Designing a Minibinder for an ASCH Domain Protein

A tryptophan on a helix is the landmark of this site, lying near a beta strand and a loop that carries neighbouring tyrosine and phenylalanine rings. The target is an ASCH domain-containing protein from Alphaproteobacteria, and the binder is a 67-residue miniprotein with a short opening strand and three helices.

Target sequence: MAIDIQKFLEIFLDERGLHRTHEKVLYVQFILSSDEADYSFKNVFSGKRSAMFRIKQWFTSQDMSIPEIGYIIVLTDYFGQAHAVVEITDIKTVTYKNFTQEMALAAGVEGGDLDVWRATRQAAIMADCEAMKIVFHEDIEIMAMWFDLLYPQ

Starting binder: TFFSPKQNKVLSKLRKKIRKKLKKRGIKEMRDASFETIEEAAQEIYAEEGKKQRKKFEKVYKMLLQG

Here is the predicted structure of the unmutated complex.
Amino acid sequence: MAIDIQKFLEIFLDERGLHRTHEKVLYVQFILSSDEADYSFKNVFSGKRSAMFRIKQWFTSQDMSIPEIGYIIVLTDYFGQAHAVVEITDIKTVTYKNFTQEMALAAGVEGGDLDVWRATRQAAIMADCEAMKIVFHEDIEIMAMWFDLLYPQ
Amino acid sequence: TFFSPKQNKVLSKLRKKIRKKLKKRGIKEMRDASFETIEEAAQEIYAEEGKKQRKKFEKVYKMLLQG
């Protein structure tokens, strides 16, 4: 599995004139915030999870390239093992209070239950705010990044 | 958490060094070690590095712990 994904990534990036050190390639330790505490890539593989989310200010706080449509994301576990390659297909900014059921569905939350999403996601967002020394508020902007699964197929 | 390619390379180096420290303690895989033991290994590595490389390791490790 890991050797195959590495070969796929090398071929795919070469075809696009990119390589693994290019800034349009990011590595994401994938942690799913859902009422099932989804620790695995099952929801990505099944299509239940088709987007990921982070407060927008987090990217600028890390002096990191802000993701754009067409970015290639390598999804890894805690130990650095790659499990999936995805491509960002859409990006939207939404405030915490205006988060939609559609976005909750894309996050892999069963039925798009906004109460479940807020209960699990609020803690993560508050932790990010604490780390950045900013005050959480309901108008904080969240970057929503939709993706297509490129590998495995 | 999101890592740039440069940050991922630094993290990979740190993971490799941690794995070596764990192996010397008789721990074959990172998943078999407690967080405390992994932290101790990281602190030993920081002590062995120059200031610049230590800062890079500390940053990516902190990002890893944030999730």
């Amino acid at each position: 599995m890991a050797i195959d994904i590495q070969k796929f990534l090398e071929i795919f990036l070469d075809e696009r004139g990119l390589h693994r050190t290019h800034e349009k390639v990011l590595y994401v330790q994938f942690i799913l915030s859902s009422d099932e505490a989804d620790y695995s890539f099952k929801n990505v593989f099944s299509g239940k999870r088709s987007a990921m989310f982070r407060i927008k200010q987090w990217f600028t706080s890390q002096d990191m390239s802000i993701p754009e449509i067409g970015y290639i994301i390598v999804l890894t576990d805690y130990f650095g093992q790659a499990h999936a390659v995805v491509e960002i297909t859409d990006i939207k900014t939404v405030t915490y209070k205006n988060f939609t059921q559609e976005m909750a569905l894309a996050a892999g939350v069963e039925g798009g239950d906004l109460d479940v999403w807020r209960a699990t996601r609020q803690a993560a967002i508050m932790a990010d705010c604490e780390a950045m020394k900013i005050v959480f508020h309901e108008d904080i902007e969240i970057m929503a990044m939709w993706f297509d699964l490129l590998y495995p197929q | 958490t999101f890592f740039s390619p440069k940050q991922n390379k630094v993290l990979s180096k740190l993971r490799k060094k941690i794995r070596k420290k764990l192996k010397k303690r008789g721990i074959k895989e990172m998943r078999d070690a407690s967080f405390e033991t992994i932290e101790e290994a990281a602190q030993e590595i920081y002590a062995e590095e120059g200031k610049k490389q230590r800062k890079k390791f500390e940053k990516v490790y902190k990002m890893l712990l944030q999730g």

All structures and outcomes here are computed, and none has been measured in the lab. Each design edits the baseline, the best binder so far.

1. Problem: N8G and L64A shorten two binder helix residues: Asn8, which rests on target Tyr27, and Leu64, which meets target Gln29 and Tyr78. What does trimming both do? Solution: The pair is expected to hurt and is dropped. No reliable binding arrangement emerges. Lost packing or glycine's tendency to loosen helices could be responsible, but the edits cannot be separated.

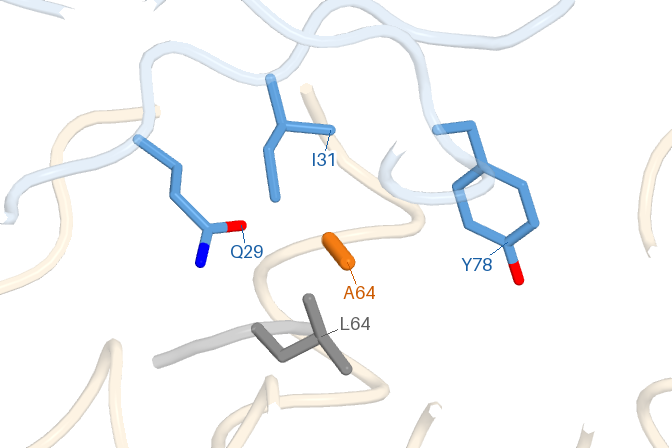
L64A near target Gln29, Ile31 and Tyr78, with the old side chain gray, the new one orange and target residues blue. These views use one predicted model apiece and draw its polar contacts as dashes; the description keeps to bonds found in a majority of the models.

2. Problem: What happens with F2T and Q66I? Phe2, on the binder's strand, nestles among target Val28, Met52, Arg54, Trp58, Phe59, Met64 and Met145, while Gln66, on its third helix, grazes target Trp58 and Ala131. Solution: The predicted effect is strongly negative, and the binder's placement becomes uncertain. Threonine is probably too small and polar for this mostly hydrophobic pocket, though Q66I may contribute.

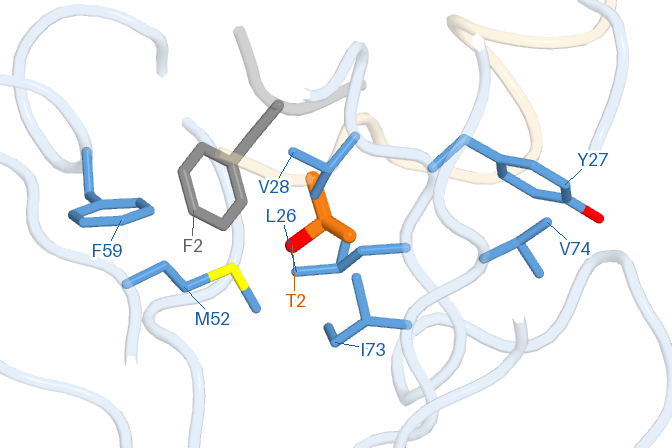
F2T with target residues including Val28, Met52 and Phe59.

3. Problem: R15K keeps a positive charge on the binder's first helix, where Arg15 hydrogen-bonds to the backbone of target Tyr78 and lies against Phe79 and Gly80. How do the two side chains compare? Solution: Lysine is predicted to be highly deleterious, leaving no dependable model of the complex. This loop seems to suit arginine's flat guanidinium group, with its several hydrogen-bond donors, more than charge alone.

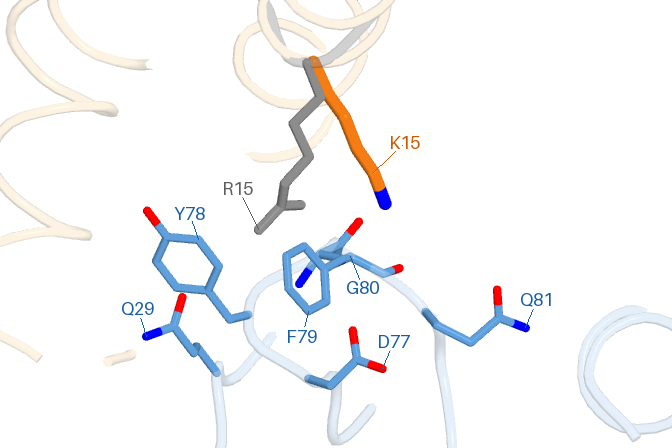
R15K beside the target loop containing Tyr78, Phe79 and Gly80.

4. Problem: F2N replaces the binder's pocket residue Phe2, and Q66P replaces Gln66 at the fringe of target Trp58 and Ala131. How does this pair fare? Solution: It is expected to hurt badly, and the binder cannot be placed with confidence. Burying a polar amide is likely costly, and proline may also disturb the third helix.

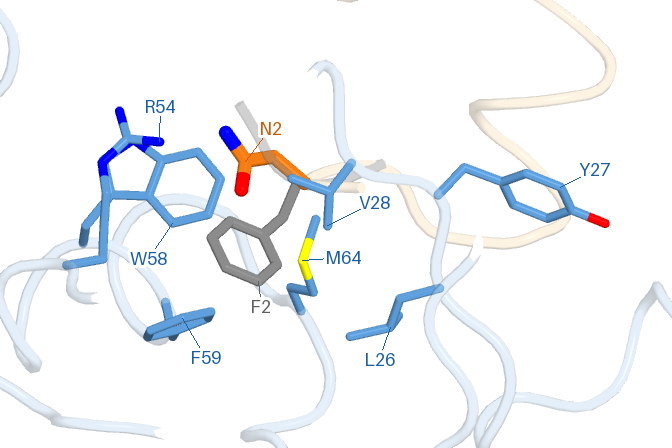
F2N with target residues including Val28, Trp58 and Phe59.

5. Problem: What does K59L do on the binder's third helix, where Lys59 only brushes target Gln62? Solution: It is predicted to be neutral and is not kept. Leucine reaches target Trp58, and binder Pro5 picks up target His22, but binder Phe2 loses its Trp58 contact. The gains and the loss may cancel.

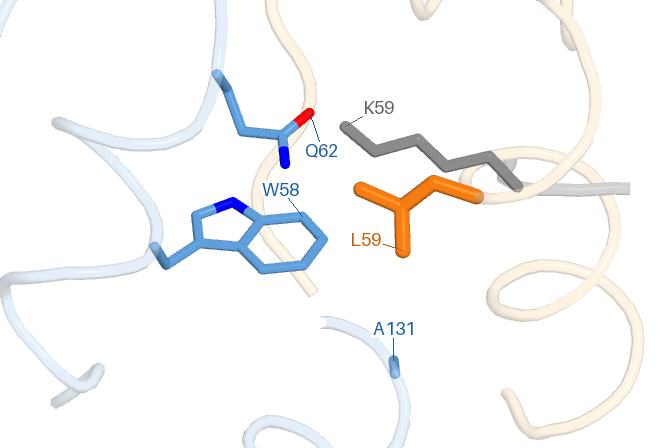
K59L near target Trp58, Gln62 and Ala131.

6. Problem: F2R alone puts a long, charged side chain where binder Phe2 meets target Val28, Phe59 and their neighbours. How does the pocket respond? Solution: The predicted effect is sharply negative, with no trustworthy arrangement to inspect. This isolates position 2 and suggests that a charge is a poor substitute for a ring in oily surroundings.

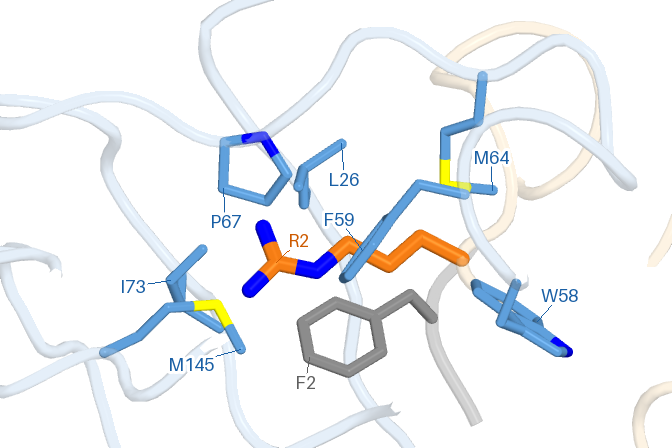
F2R with target residues including Trp58, Phe59 and Met145.

7. Problem: Q66E turns binder Gln66, in glancing contact with target Trp58 and Ala131, into an acid of similar shape. Does the charge matter? Solution: The edit is expected to hurt, and the docking becomes uncertain. Glutamine's faint contacts do not explain why.

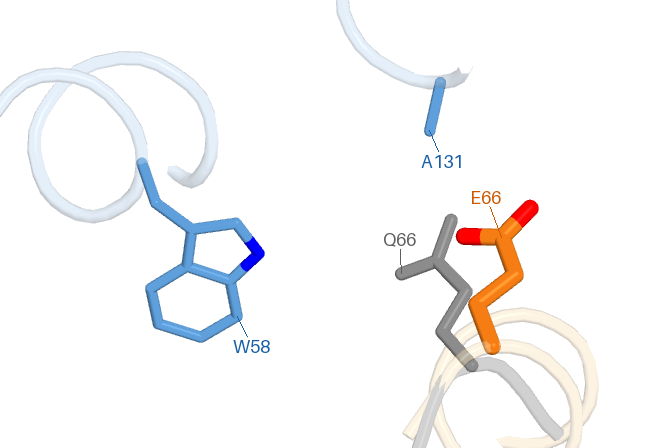
Q66E near target Trp58 and Ala131.

8. Problem: What follows from A47K on the binder's second helix, where Ala47 makes no lasting contact with the target? Solution: The predicted effect is neutral, so the baseline stands. Lysine does not engage the target either, which probably explains the indifference.

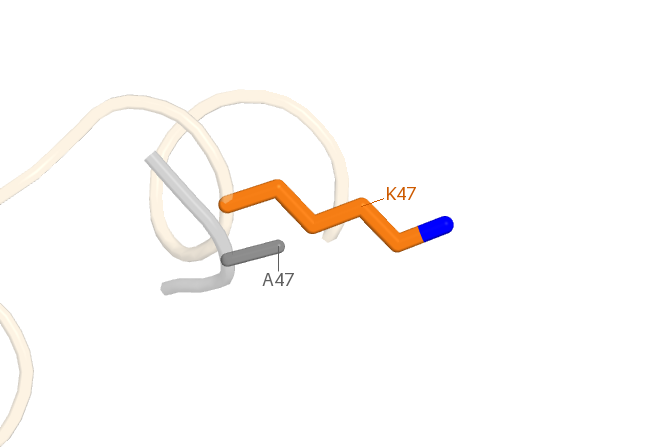
A47K, with no target residue near enough to draw.

9. Problem: S4Y enlarges binder Ser4, a loop residue skimming target Leu26, Tyr27 and Met64, while Q66K adds a charge where Gln66 skirts target Trp58 and Ala131. What is their joint effect? Solution: Together they are predicted to be deleterious and are set aside. With no reliable placement, this design cannot tell us which edit is responsible.

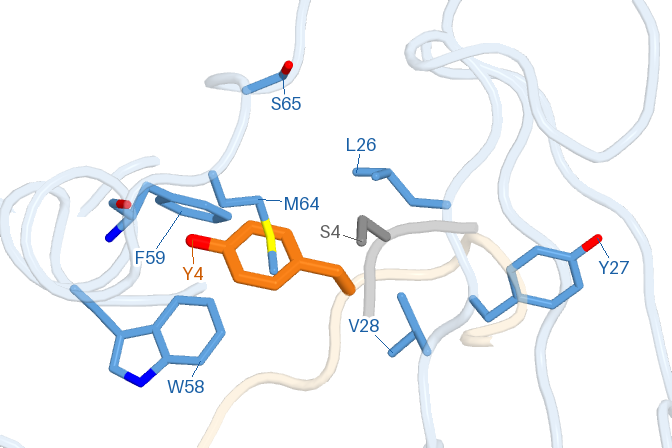
S4Y with target residues including Leu26, Met64 and Ser65.

10. Problem: How do T1V and N8Y perform? Binder Thr1 pairs its backbone with target Gln29 and hydrogen-bonds to target Arg54, while binder Asn8 leans on target Tyr27. Solution: The pair is expected to help, and both edits enter the baseline. Val1 keeps the backbone pairing and trades the Arg54 bond for packing against target Gln29 and Trp58. Tyr8 touches target Ile5 and Tyr27 and hydrogen-bonds to the Gly80 backbone. Elsewhere, binder Pro5 meets target His22, and the backbone of binder Gly67 bonds to target Arg54. Valine's nonpolar surface and tyrosine's reach may both contribute.

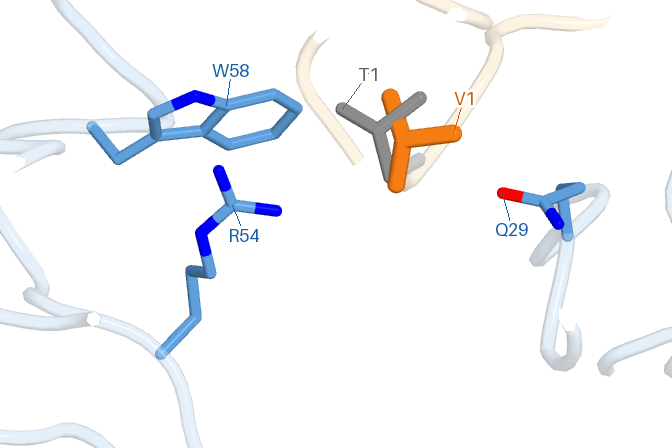
T1V near target Gln29, Arg54 and Trp58.

11. Problem: F3M changes binder Phe3, a strand residue that pairs backbone to backbone with target Tyr27. Does its side chain count? Solution: The predicted effect is negative, and the complex is no longer well defined. Methionine has the same backbone groups, so that contact offers no explanation. Perhaps the ring steadies the short strand.

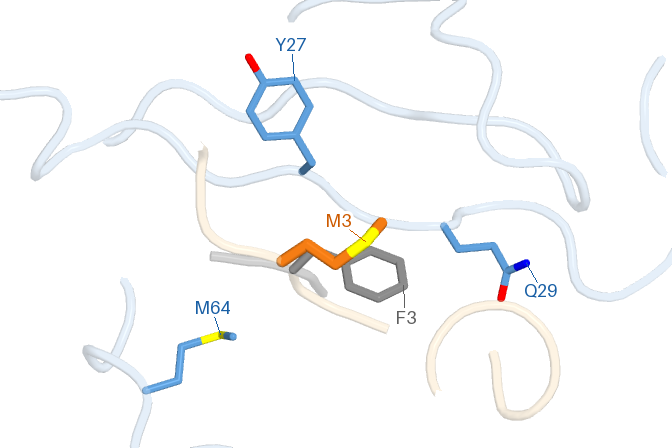
F3M near target Tyr27, Gln29 and Met64.

12. Problem: F2L puts leucine in the pocket occupied by binder Phe2, and I38W enlarges Ile38, a second-helix residue with no persistent target contact. What do these hydrophobic swaps bring? Solution: They are predicted to be strongly deleterious, with no convincing bound structure. Leucine may underfill the pocket, or tryptophan may crowd the binder's own fold.

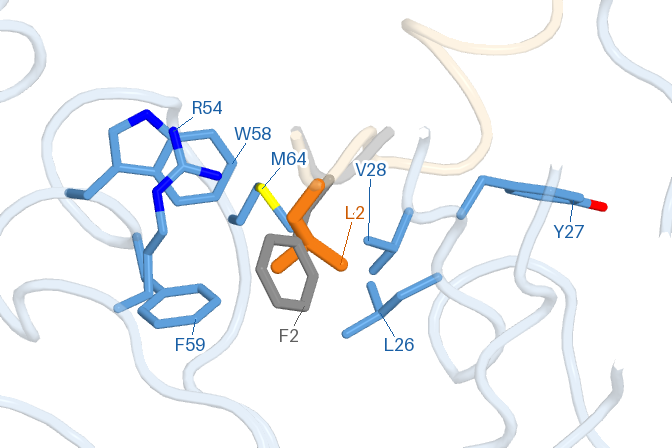
F2L with target residues including Val28, Trp58 and Met64.

13. Problem: R19I replaces Arg19, on the binder's first helix, which hydrogen-bonds to the backbone of target Phe79. What is that bond worth? Solution: The edit is predicted to be neutral and is not adopted. Isoleucine makes no stable target contact, and binder Val1 loses its packing against target Gln29. The bond appears dispensable here.

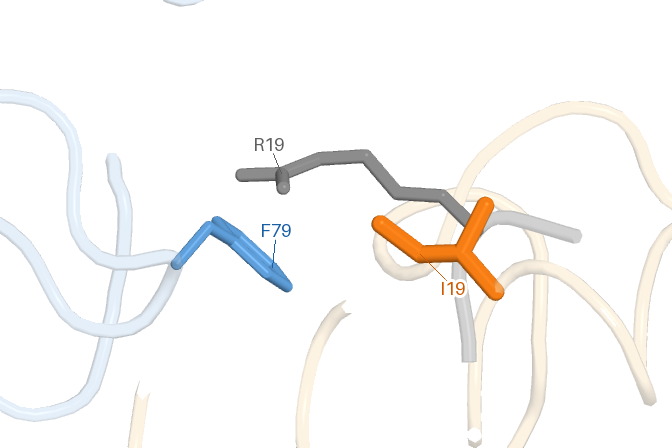
R19I near target Phe79.

14. Problem: What happens when G67S adds a side chain to the binder's terminal Gly67, whose backbone bonds to target Arg54? Solution: It is expected to hurt. Serine bonds to target Gln29 instead, binder Val1 stops packing against Gln29, and binder Phe2 gains target Leu26. The new contacts apparently fail to repay those lost.

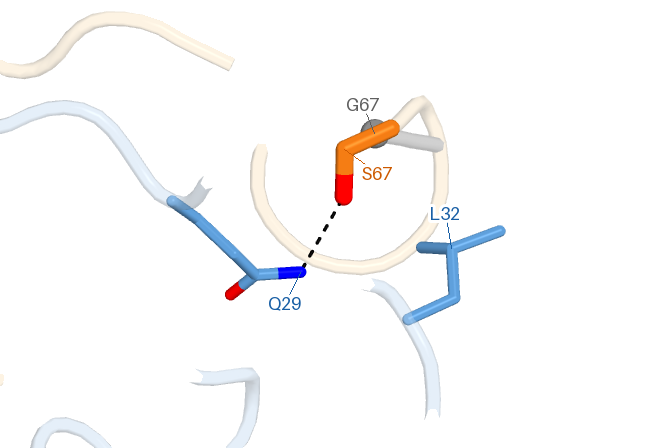
G67S near target Gln29 and Leu32.

15. Problem: V1M lengthens binder Val1, which pairs with the backbone of target Gln29 and sits against Gln29 and Trp58. How does extra length play out? Solution: The predicted effect is negative. Methionine keeps the pairing and touches target Arg54 and Trp58, but binder Gly67 loses its Arg54 bond and binder Tyr8 loses target Ile5. The longer chain may compete with the binder's tail for room at Arg54.

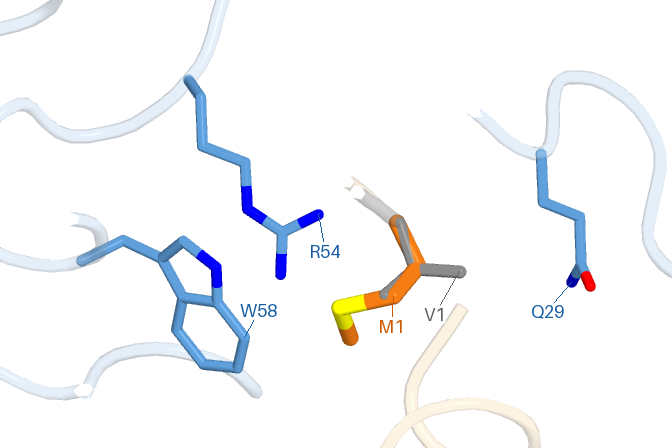
V1M near target Gln29, Arg54 and Trp58.

16. Problem: P5A removes the ring of Pro5, which opens the binder's first helix and contacts target His22, Val25 and Tyr27. What is the result? Solution: The edit is predicted to be beneficial and joins the baseline. Alanine retains target His22 and forms a backbone hydrogen bond to target Gln6. Unlike proline, it has a backbone NH and more freedom to adjust, either of which could help.

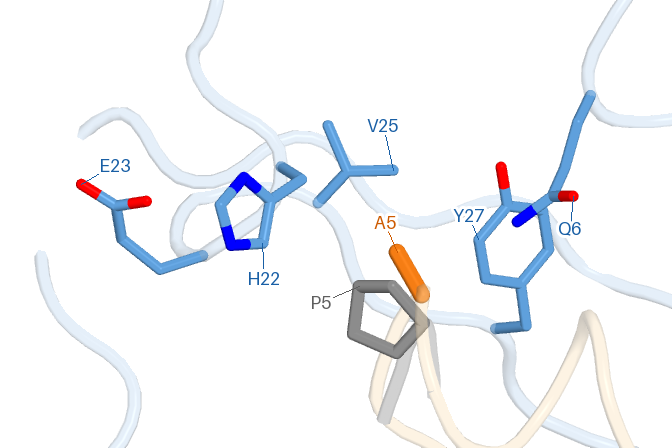
P5A with target residues including Gln6, His22 and Tyr27.

17. Problem: What does S4Y do alone on this baseline, where binder Ser4 lightly touches target Val25, Leu26, Tyr27 and Met64? Solution: The predicted effect is strongly positive, and the edit is kept. Tyrosine lies against target Leu26 and Met64 and hydrogen-bonds to the Ser65 backbone, probably filling space that serine leaves empty. The binder shifts: its Val1 adds a bond to target Gln29, its Phe2 trades target Arg54 for Pro67, and its Tyr8 settles against target Gly80. Its Arg15 loses the bond to target Tyr78, and its Arg31 leaves target Phe79. Design 9 may have suffered from Q66K, although the baseline also differs.

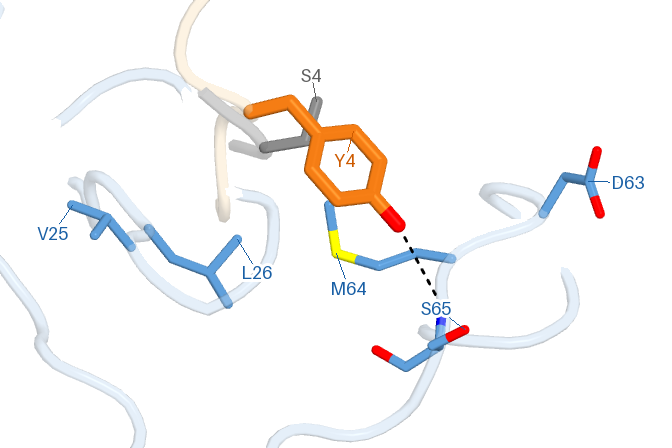
S4Y with target residues including Leu26, Met64 and Ser65.

18. Problem: How do F2L and Y8E combine? Binder Phe2 now contacts target Val28, Trp58, Phe59, Met64, Pro67 and Met145, while binder Tyr8 rests on target Tyr27, Thr76 and Gly80 and bonds to the Gly80 backbone. Solution: The pair is expected to hurt greatly and is discarded. No dependable placement remains. Losing either ring could be costly, and leucine's own effect is unresolved because it is never tested alone.

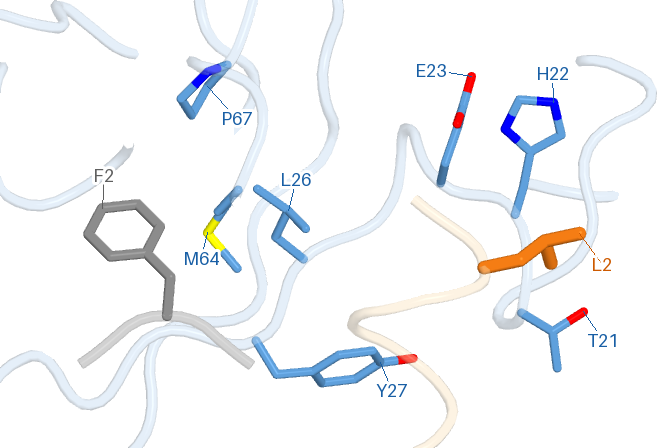
F2L with target residues including Leu26, Met64 and Pro67.

The best overall is design 17, which carries T1V, S4Y, P5A and N8Y and is predicted to be far better than the start.

Final binder: VFFYAKQYKVLSKLRKKIRKKLKKRGIKEMRDASFETIEEAAQEIYAEEGKKQRKKFEKVYKMLLQG

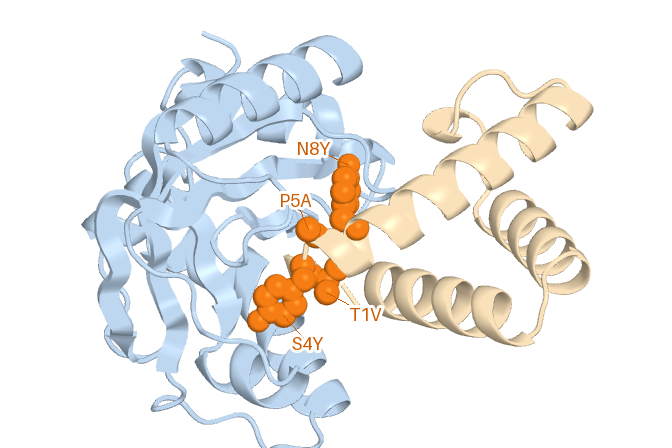
The final complex, with the target pale blue, the binder pale orange and side chains that differ from the start as orange spheres.

The predictions favor a short binder strand whose positions 1 and 3 pair with the backbone of target Gln29 and Tyr27, holding Phe2 in the hydrophobic pocket beside target Trp58. They prefer valine to methionine at position 1, phenylalanine to methionine at 3, and alanine to proline at 5. Tyrosines at 4 and 8 combine ring packing with hydrogen bonds to the target backbone, though only the benefit of Tyr4 is isolated. Binder Arg15 grips the target loop, finally bonding to Phe79 and Gln81, while binder Leu64 covers target Gln29, Tyr78 and Phe79.

The predictions argue against polar or charged residues at binder position 2, lysine at 15, glutamate at 66 and serine at 67. The edits tried at 19, 47 and 59 make little difference, and the predicted gains all come from the binder's opening strand and the residues just after it.